# Shaping a minibinder against an SMI1/KNR4 family protein

The target, an SMI1/KNR4 family protein from Collinsella aerofaciens: MSDVYQGLSGLPNFRCLGAADSGAITEAEAKLGLSFSKEYRSYLESCSFASVNGHELTGICKSPRLDVVGATRAERGNWPDIDPAWYVLERTGVDGIVAWQDADGIVYFSIPGSGYMVVCDSLLEYVKR

The starting binder, 63 residues long: MKEFKTDEEYEEWFRGEGYEEYKKLKRKITIDMLKEGLKRAEKDPNAKVSVEALKEKIKRLEQ

Co-folded model of the target and the binder:
Amino acid sequence: MSDVYQGLSGLPNFRCLGAADSGAITEAEAKLGLSFSKEYRSYLESCSFASVNGHELTGICKSPRLDVVGATRAERGNWPDIDPAWYVLERTGVDGIVAWQDADGIVYFSIPGSGYMVVCDSLLEYVKR
Amino acid sequence: MKEFKTDEEYEEWFRGEGYEEYKKLKRKITIDMLKEGLKRAEKDPNAKVSVEALKEKIKRLEQ
């Protein structure tokens, strides 16, 4: 298993669905017009969806709130000035705050009424919080 | 730990048992991340987050 999967599976309350198809991952990138980070792609290659350590990560799935394409399209509507290269990593469910990630793995929050900020540098760093 | 075969099963669990478990965790984690970000924003004249609005949001979330 990947280093990303090993890191996730060692954290509390790890729940994972089976790996996403590589073609579905590439299709998701194409639909959004962006590239996933290496870490996020590796995560999807191991888990089509995971929740862990209080985080519900987006993935390749049928649930509209958890599907990365669906979640990103929806939140782009709520955040019209968001960077088009950012995809939704987690919809936190806390006061409309959304976690986004870019192709380099940097994680950002968009914060209603307050703006945008960098949170951390990787998916694993994010879920360890 | 409950295993799920589909994301629909996960959602069903989350709407029931999982909601209360995750609600408290997500709130605490998110507040802690906002506080860390506030410290950086207070020292960055080019911050893209309003320091005043962020302080007020954190205060409100902690109540």
């Amino acid at each position: 298993m990947s280093d990303v999967y090993q890191g996730l599976s060692g954290l509390p309350n790890f729940r994972c669905l089976g790996a996403a198809d590589s073609g579905a991952i590439t299709e998701a990138e194409a639909k959004l017009g962006l590239s996933f980070s290496k870490e996020y792609r590796s995560y999807l290659e191991s888990c089509s969806f995971a929740s862990v350590n209080g985080h519900e990560l987006t993935g390749i799935c049928k649930s509209p709130r958890l599907d990365v394409v669906g979640a990103t399209r929806a939140e782009r509507g709520n955040w019209p000035d968001i960077d088009p290269a950012w995809y939704v990593l987690e919809r936190t469910g806390v006061d409309g705050i959304v976690a986004w990630q870019d192709a380099d793995g940097i994680v950002y929050f968009s914060i209603p009424g307050s703006g945008y900020m960098v949170v951390c540098d990787s998916l694993l760093e994010y879920v360890k919080r | 730990m409950k295993e799920f075969k589909t994301d629909e099963e996960y959602e069903e669990w989350f709407r029931g048992e999982g909601y209360e478990e995750y609600k408290k965790l997500k709130r605490k984690i998110t507040i802690d991340m906002l506080k860390e970000g506030l410290k950086r924003a207070e020292k960055d004249p080019n911050a893209k987050v309003s320091v005043e609005a962020l302080k007020e949001k954190i205060k409100r979330l902690e109540q």

The binder's first helix lies against target Phe49, Glu56 and the Cys61 to Leu66 loop. Its second crosses a hydrophobic patch around target Val94 and Phe109, while the following loop and third helix reach target Tyr116 and Asp95.

All structures and effects here are predicted, and none is measured. Each candidate is made from, and compared with, the best design so far, called the template.

## The first helix and its neighbours

Briefly: what do p.Tyr10Arg and p.Glu36Gln do to binding?

Result: They greatly impair predicted binding. Binder Tyr10 rests against target Phe49, Ser51 and Leu66 and hydrogen-bonds to Glu56, whereas arginine keeps only Phe49. Binder Gln36 replaces a salt bridge to target Arg129 with a hydrogen bond. Losing the ring may matter most, though neither edit is tested alone.

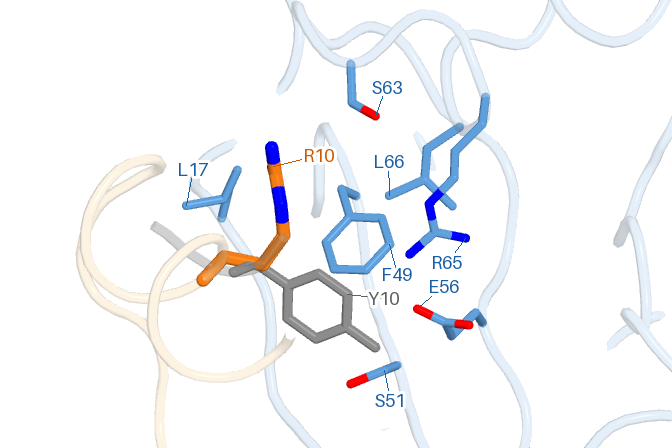
The p.Tyr10Arg edit, old side chain gray and new orange, with target residues including Phe49, Ser51 and Glu56 in blue. In every panel, a dashed line is a polar contact in that particular model; the text goes by what most predictions agree on, which may be fewer bonds.

Is the candidate with p.Asp7Glu, p.Phe14Trp and p.Lys48Pro better, worse or the same as the template?

Result: Better in predicted binding, and it becomes the template. The longer binder Glu7 keeps its hydrogen bonds to the target's Lys62 and Ser63 backbone and also reaches Leu17 and Phe49. Binder Trp14 offers a larger ring to the same target residues, Glu56 and Arg65. Binder Pro48 keeps a backbone bond to target Tyr116 and adds packing there.

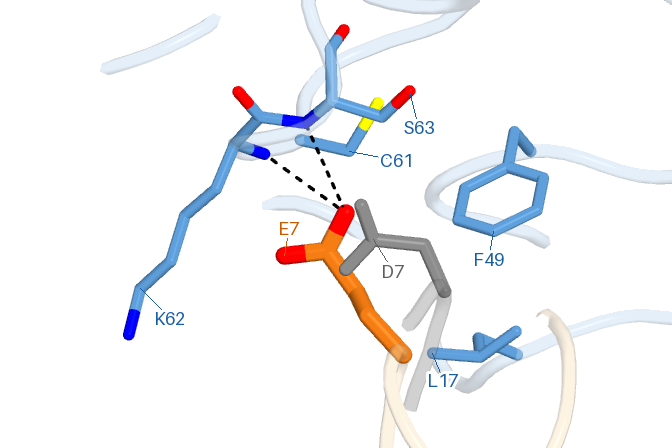
The p.Asp7Glu edit beside target Leu17, Phe49 and Lys62.

## The second helix and the hydrophobic patch

Might p.Lys2Ile with p.Thr30Val be expected to weaken binding?

Result: No; predicted binding is similar, and the template stays. Binder position 2 bonds to target Phe14 and Cys16 through its backbone, which isoleucine preserves. Binder Val30, much like threonine in shape, keeps target Val94 and trades Phe109 for Thr92.

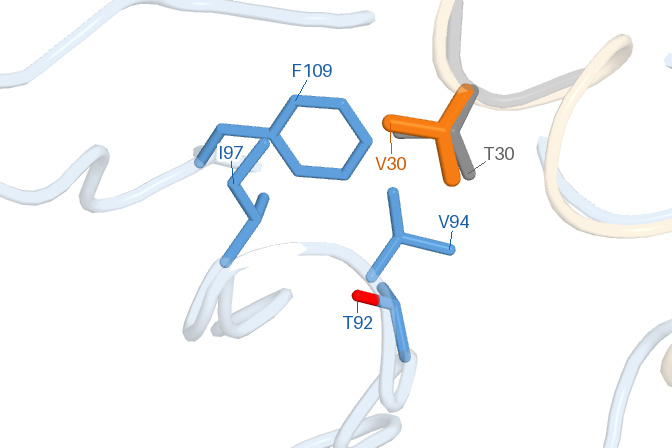
The p.Thr30Val edit among target Thr92, Val94 and Phe109.

In short, how do p.Leu25Phe and p.Arg40Glu affect binding?

Result: They are predicted to impair it. Binder position 25 loses its contact with target Gly54. Binder Glu40 cannot donate the hydrogen bond that arginine gives to the target's Val118 backbone. The salt bridge from binder Glu36 to target Arg129 also goes.

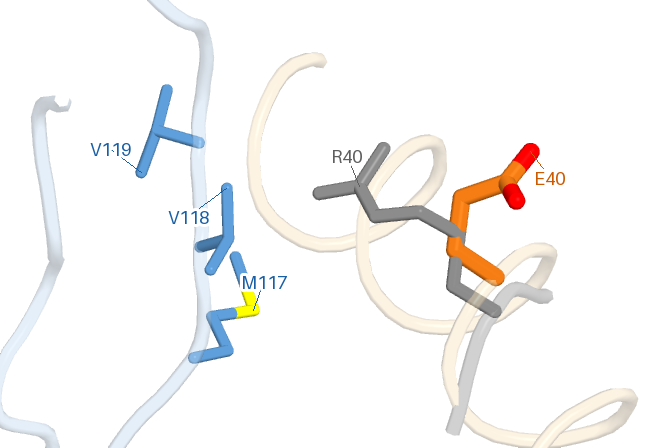
The p.Arg40Glu edit near target Met117, Val118 and Val119.

Would you call p.Thr30His with p.Leu34Ile better, worse or the same?

Result: Far worse in predicted binding. Binder His30 gains a hydrogen bond to target Tyr126, but binder Ile34 loses target Ile111 and Met117, and binder Lys26 loses its salt bridge to target Glu90. A bulky polar ring, or a side chain branching closer to the backbone, may fit this patch poorly.

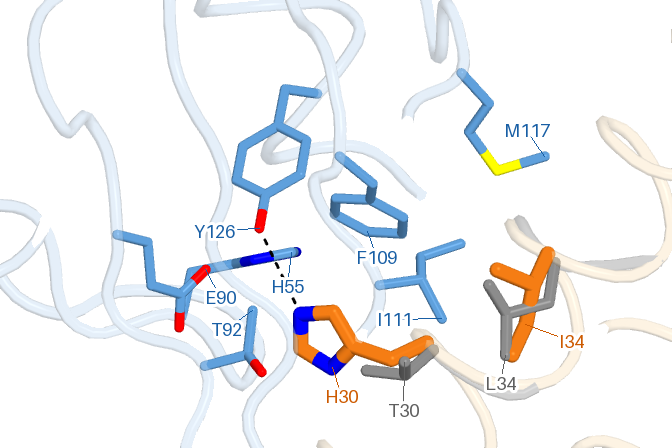
The p.Thr30His and p.Leu34Ile edits with target Phe109, Ile111, Met117 and Tyr126.

## The target loops around Lys62 and Thr92

Might the candidate with p.Glu7Asp and p.Trp14Phe bind more poorly?

Result: Yes, much poorer binding is expected. Both edits restore starting residues. Binder Asp7 no longer reaches target Leu17 and Phe49, while binder Phe14 meets target Glu56 and Arg65 with a smaller ring. Either could reduce the buried surface.

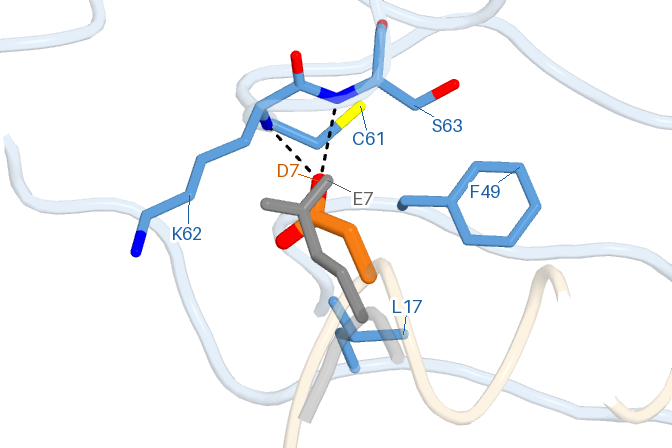
The p.Glu7Asp edit with target Leu17, Phe49 and Ser63.

Briefly: what follows from p.Glu7Asp, p.Lys26Ile and p.Ala53Ser?

Result: Little change in predicted binding, so the template stays. Binder Asp7 holds only target Lys62. Binder Ile26 gives up lysine's polar bonds and lies against target Thr92 and Val94, while binder Ser53 adds a hydrogen bond to the target's Gly113 backbone. Gains and losses may cancel.

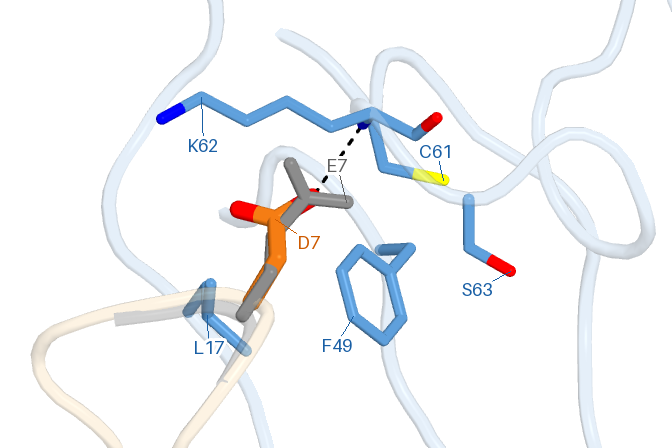
The p.Glu7Asp edit beside target Cys61, Lys62 and Ser63.

Do p.Lys26Arg, p.Met33Asp and p.Ala53Trp leave binding better, worse or the same?

Result: Far worse, by prediction. Binder Arg26 keeps the salt bridge to target Glu90, and binder Trp53 still touches target Ser114 but loses a backbone hydrogen bond to it. Binder Asp33 pairs with target Arg129, yet brings a charge against target Phe109 and Val119. Stripping water from that charge is a plausible cost.

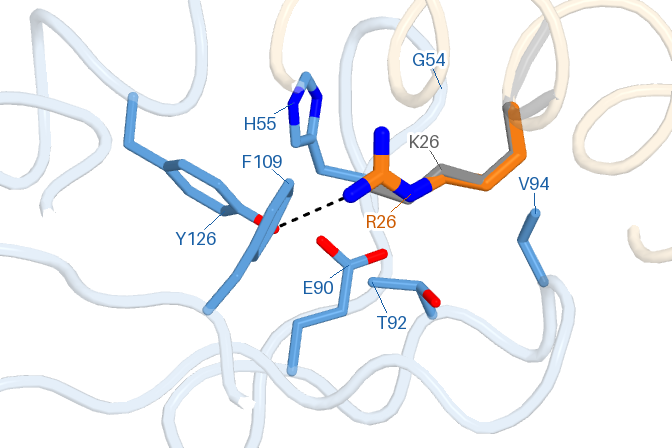
The p.Lys26Arg edit among target Glu90, Thr92 and Tyr126.

Should we expect poorer binding from p.Glu3Val with p.Lys26Ile?

Result: No; this candidate is predicted to bind better and becomes the template. Binder Val3 stays against target Cys16. Binder Ile26 gives up bonds to target Gly54, His55 and Glu90, keeps Thr92 and adds Val94, and binder Thr30 now reaches target Ile97. Nonpolar packing seems to repay the lost bonds, although the valine may share the credit.

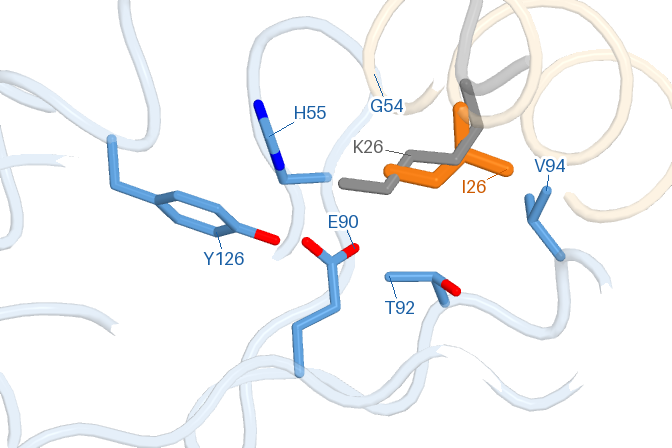
The p.Lys26Ile edit among target Glu90, Thr92 and Val94.

## The binder's loops and adjoining helices

In brief, what do p.Glu36Val and p.Pro48Gly do?

Result: They impair predicted binding. Binder position 36 only grazes target Arg129 with either residue. Binder Gly48 keeps the backbone bond to target Tyr116 but loses the packing, and its flexibility may loosen the loop. Valine is also a poorer helix former than glutamate.

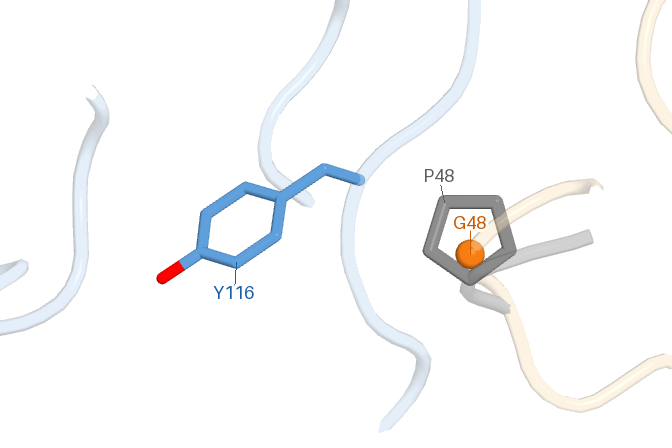
The p.Pro48Gly edit beside target Tyr116.

Is a candidate carrying p.Glu7His, p.Tyr22His and p.Thr30Leu better, worse or the same?

Result: Worse in modelled binding. Binder His7 loses the hydrogen bonds to the target's Lys62 and Ser63 backbone. Binder His22 finds new backbone partners but lacks tyrosine's packing along target Gly54 to Glu56 and its bond to Glu90. Binder Leu30 trades target Ile97 for Thr92. Any of these could contribute.

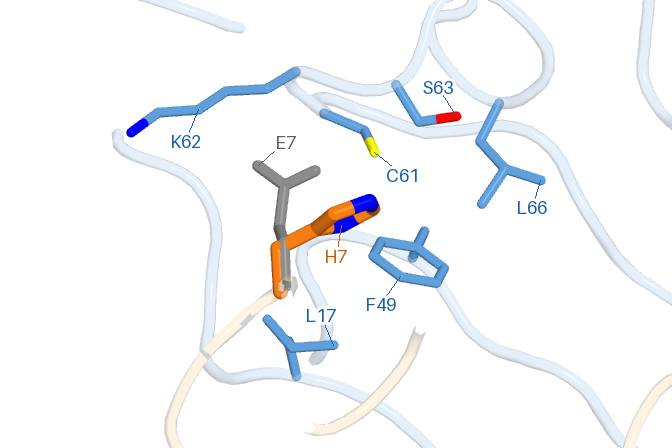
The p.Glu7His edit with target Phe49, Cys61 and Ser63.

Might p.Met1Asn with p.Phe4Tyr be expected to weaken binding?

Result: No; better binding is expected, and both edits enter the template. Binder Asn1 adds hydrogen bonds to the target's Ser9 and Phe14 backbone. Binder Tyr4 keeps the ring's packing and adds a hydrogen bond to target Arg15. Binder Tyr22 also shifts its bonds from target Glu90 and Arg91 to the Asn13 and Val52 backbone. This edge seems to suit polar groups that preserve packing.

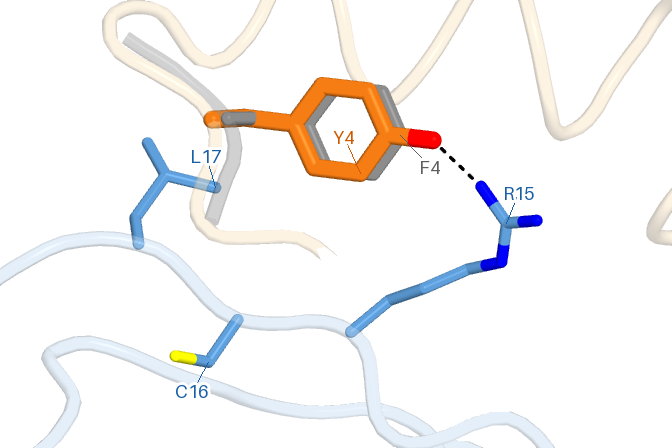
The p.Phe4Tyr edit along target Arg15, Cys16 and Leu17.

Briefly: how do p.Glu7Asp and p.Arg27Lys affect binding?

Result: No clear effect is predicted, and the template stays. Binder Asp7 keeps target Leu17 and Lys62 but loses Phe49, Cys61 and Ser63, while binder Lys27 settles against target Val94. Aspartate is tolerated again, suggesting that the earlier large drop with p.Glu7Asp and p.Trp14Phe owes more to the lost tryptophan.

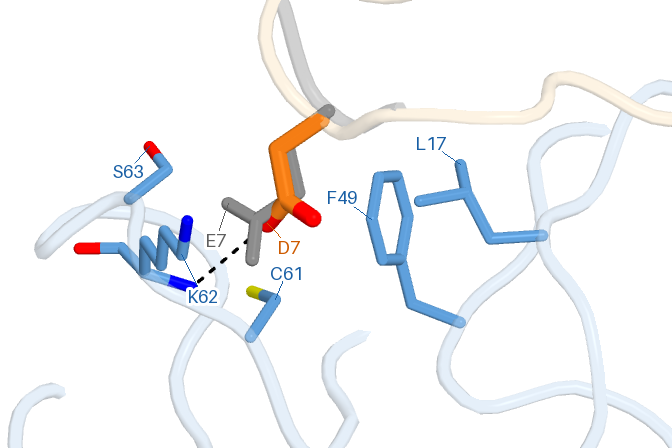
The p.Glu7Asp edit near target Leu17, Phe49 and Lys62.

## The third helix and target Asp95

Would p.Leu38Phe with p.Lys57Arg be better, worse or the same?

Result: Worse in predicted binding. Binder position 38 loses its faint contact with target Met117. Binder Arg57 keeps the salt bridge to target Asp95 and the bond to the Pro112 backbone, but leaves Ile111. Positive charge alone may not replace lysine's fit, though the phenylalanine could also be responsible.

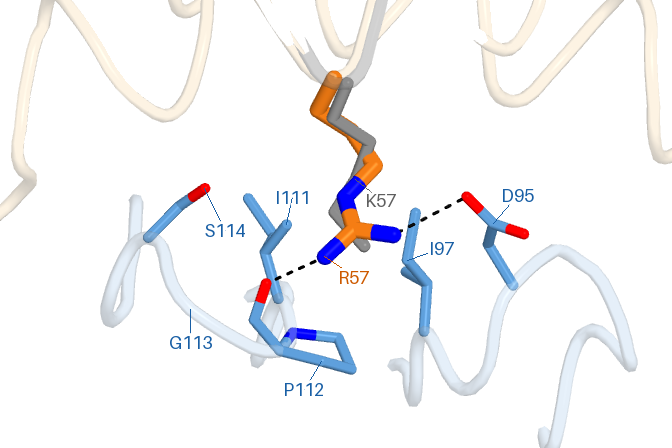
The p.Lys57Arg edit with target Asp95, Ile111 and Pro112.

Might the candidate with p.Lys2Ser, p.Arg40Leu and p.Lys57His bind more poorly?

Result: Yes, poorer binding is expected. Binder Ser2 retains its backbone pairing, but binder Leu40 loses the bond to target Val118. Binder His57 keeps target Ile111 yet offers Asp95 a hydrogen bond in place of a salt bridge. These polar losses are the likelier causes.

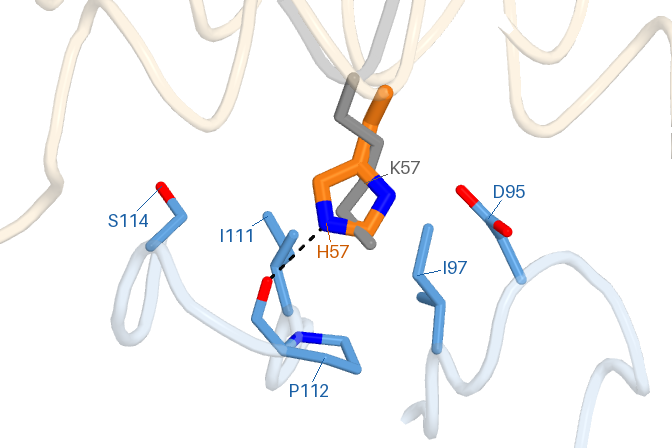
The p.Lys57His edit beside target Asp95, Ile111 and Pro112.

## The start of the first helix and more distant contacts

In short, what do p.Glu7Ile and p.Leu34Tyr do to binding?

Result: They are predicted to impair it severely. Binder Ile7 keeps glutamate's packing partners without its hydrogen bonds. Binder Tyr34 loses target Phe109, and binder Arg40 lets go of target Val118. Tyrosine may be too bulky or polar for leucine's place.

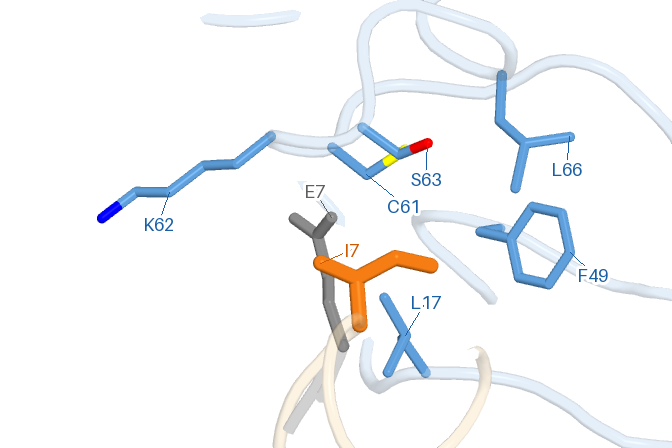
The p.Glu7Ile edit among target Leu17, Phe49 and Cys61.

Is p.Glu7Thr with p.Pro48Ala better, worse or the same as the template?

Result: About the same by prediction, so neither edit is kept. Binder Thr7 only brushes the target, and binder Ala48 retains just the backbone bond to target Tyr116. The lost side-chain contacts therefore appear dispensable, perhaps helped by a new hydrogen bond from binder Glu11 to target Ser63.

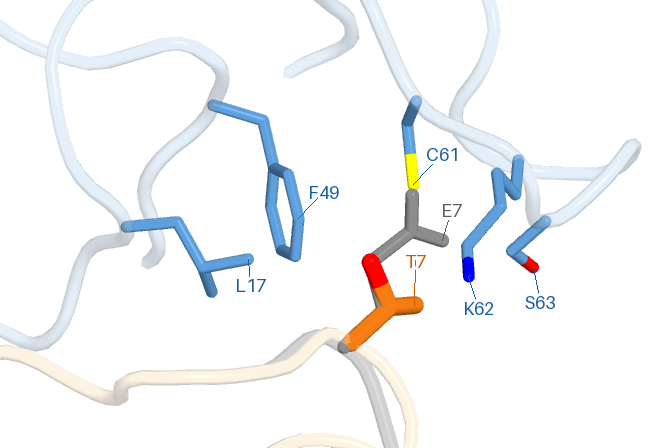
The p.Glu7Thr edit near target Phe49, Lys62 and Ser63.

Should we expect poorer binding from p.Lys2Ser, p.Glu7Pro and p.Trp13Met?

Result: Yes, far poorer binding is predicted. Binder Ser2 keeps its backbone bonds, binder Met13 still meets target Arg15, and binder Pro7 touches only target Leu17. Since threonine manages with little contact at binder position 7, those losses hardly explain the drop. Proline may disturb the local backbone, as binder Tyr4 and Tyr10 both leave target Leu17, or the tryptophan ring may be missed.

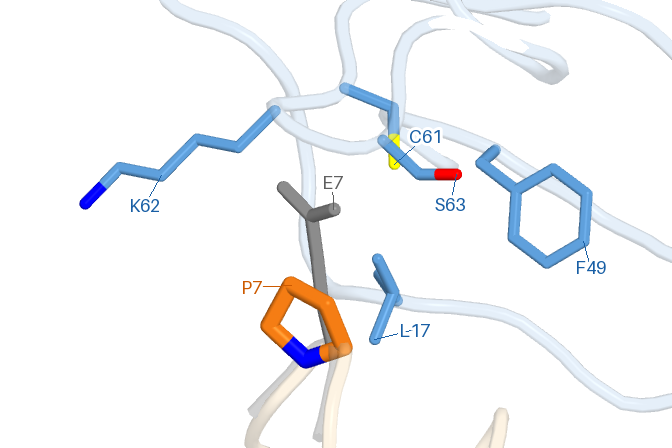
The p.Glu7Pro edit with target Leu17, Phe49 and Lys62.

## The whole interface

The best design carries p.Met1Asn, p.Glu3Val, p.Phe4Tyr, p.Asp7Glu, p.Phe14Trp, p.Lys26Ile and p.Lys48Pro. It is predicted to bind far better than the start, with a confidently modelled interface.

Its sequence: NKVYKTEEEYEEWWRGEGYEEYKKLIRKITIDMLKEGLKRAEKDPNAPVSVEALKEKIKRLEQ

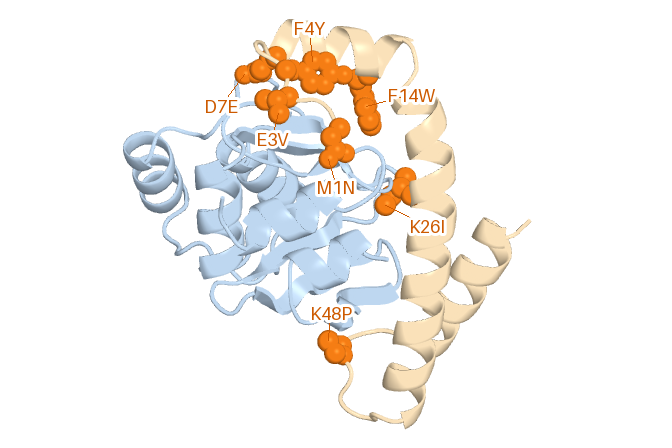
The final complex, with the target pale blue, the binder pale orange and side chains that differ from the start as orange spheres.

Because edits always come in groups, preferences at single positions are inferences. At the binder's N-terminal end, the predictions favor backbone pairing with target Phe14 and Cys16, supported by hydrogen-bonding side chains at binder Asn1 and Tyr4. They also favor aromatic rings at binder Tyr10, Trp13, Trp14 and Tyr22, covering the target surface around Arg15, Phe49, Glu56 and Arg65.

Across the hydrophobic patch, they favor nonpolar binder Ile26, Met33 and Leu34, with a compact threonine or valine at position 30. At the rim, they favor binder Arg40 bonding to the target's Val118 backbone and binder Lys57 pairing with target Asp95. Binder position 7 accepts glutamate, aspartate or threonine, and position 48 proline or alanine.

The predictions argue against removing or shrinking those aromatic rings, enlarging binder position 30, placing a charge at 33, replacing Leu34, Arg40 or Lys57, and introducing proline at 7 or glycine at 48.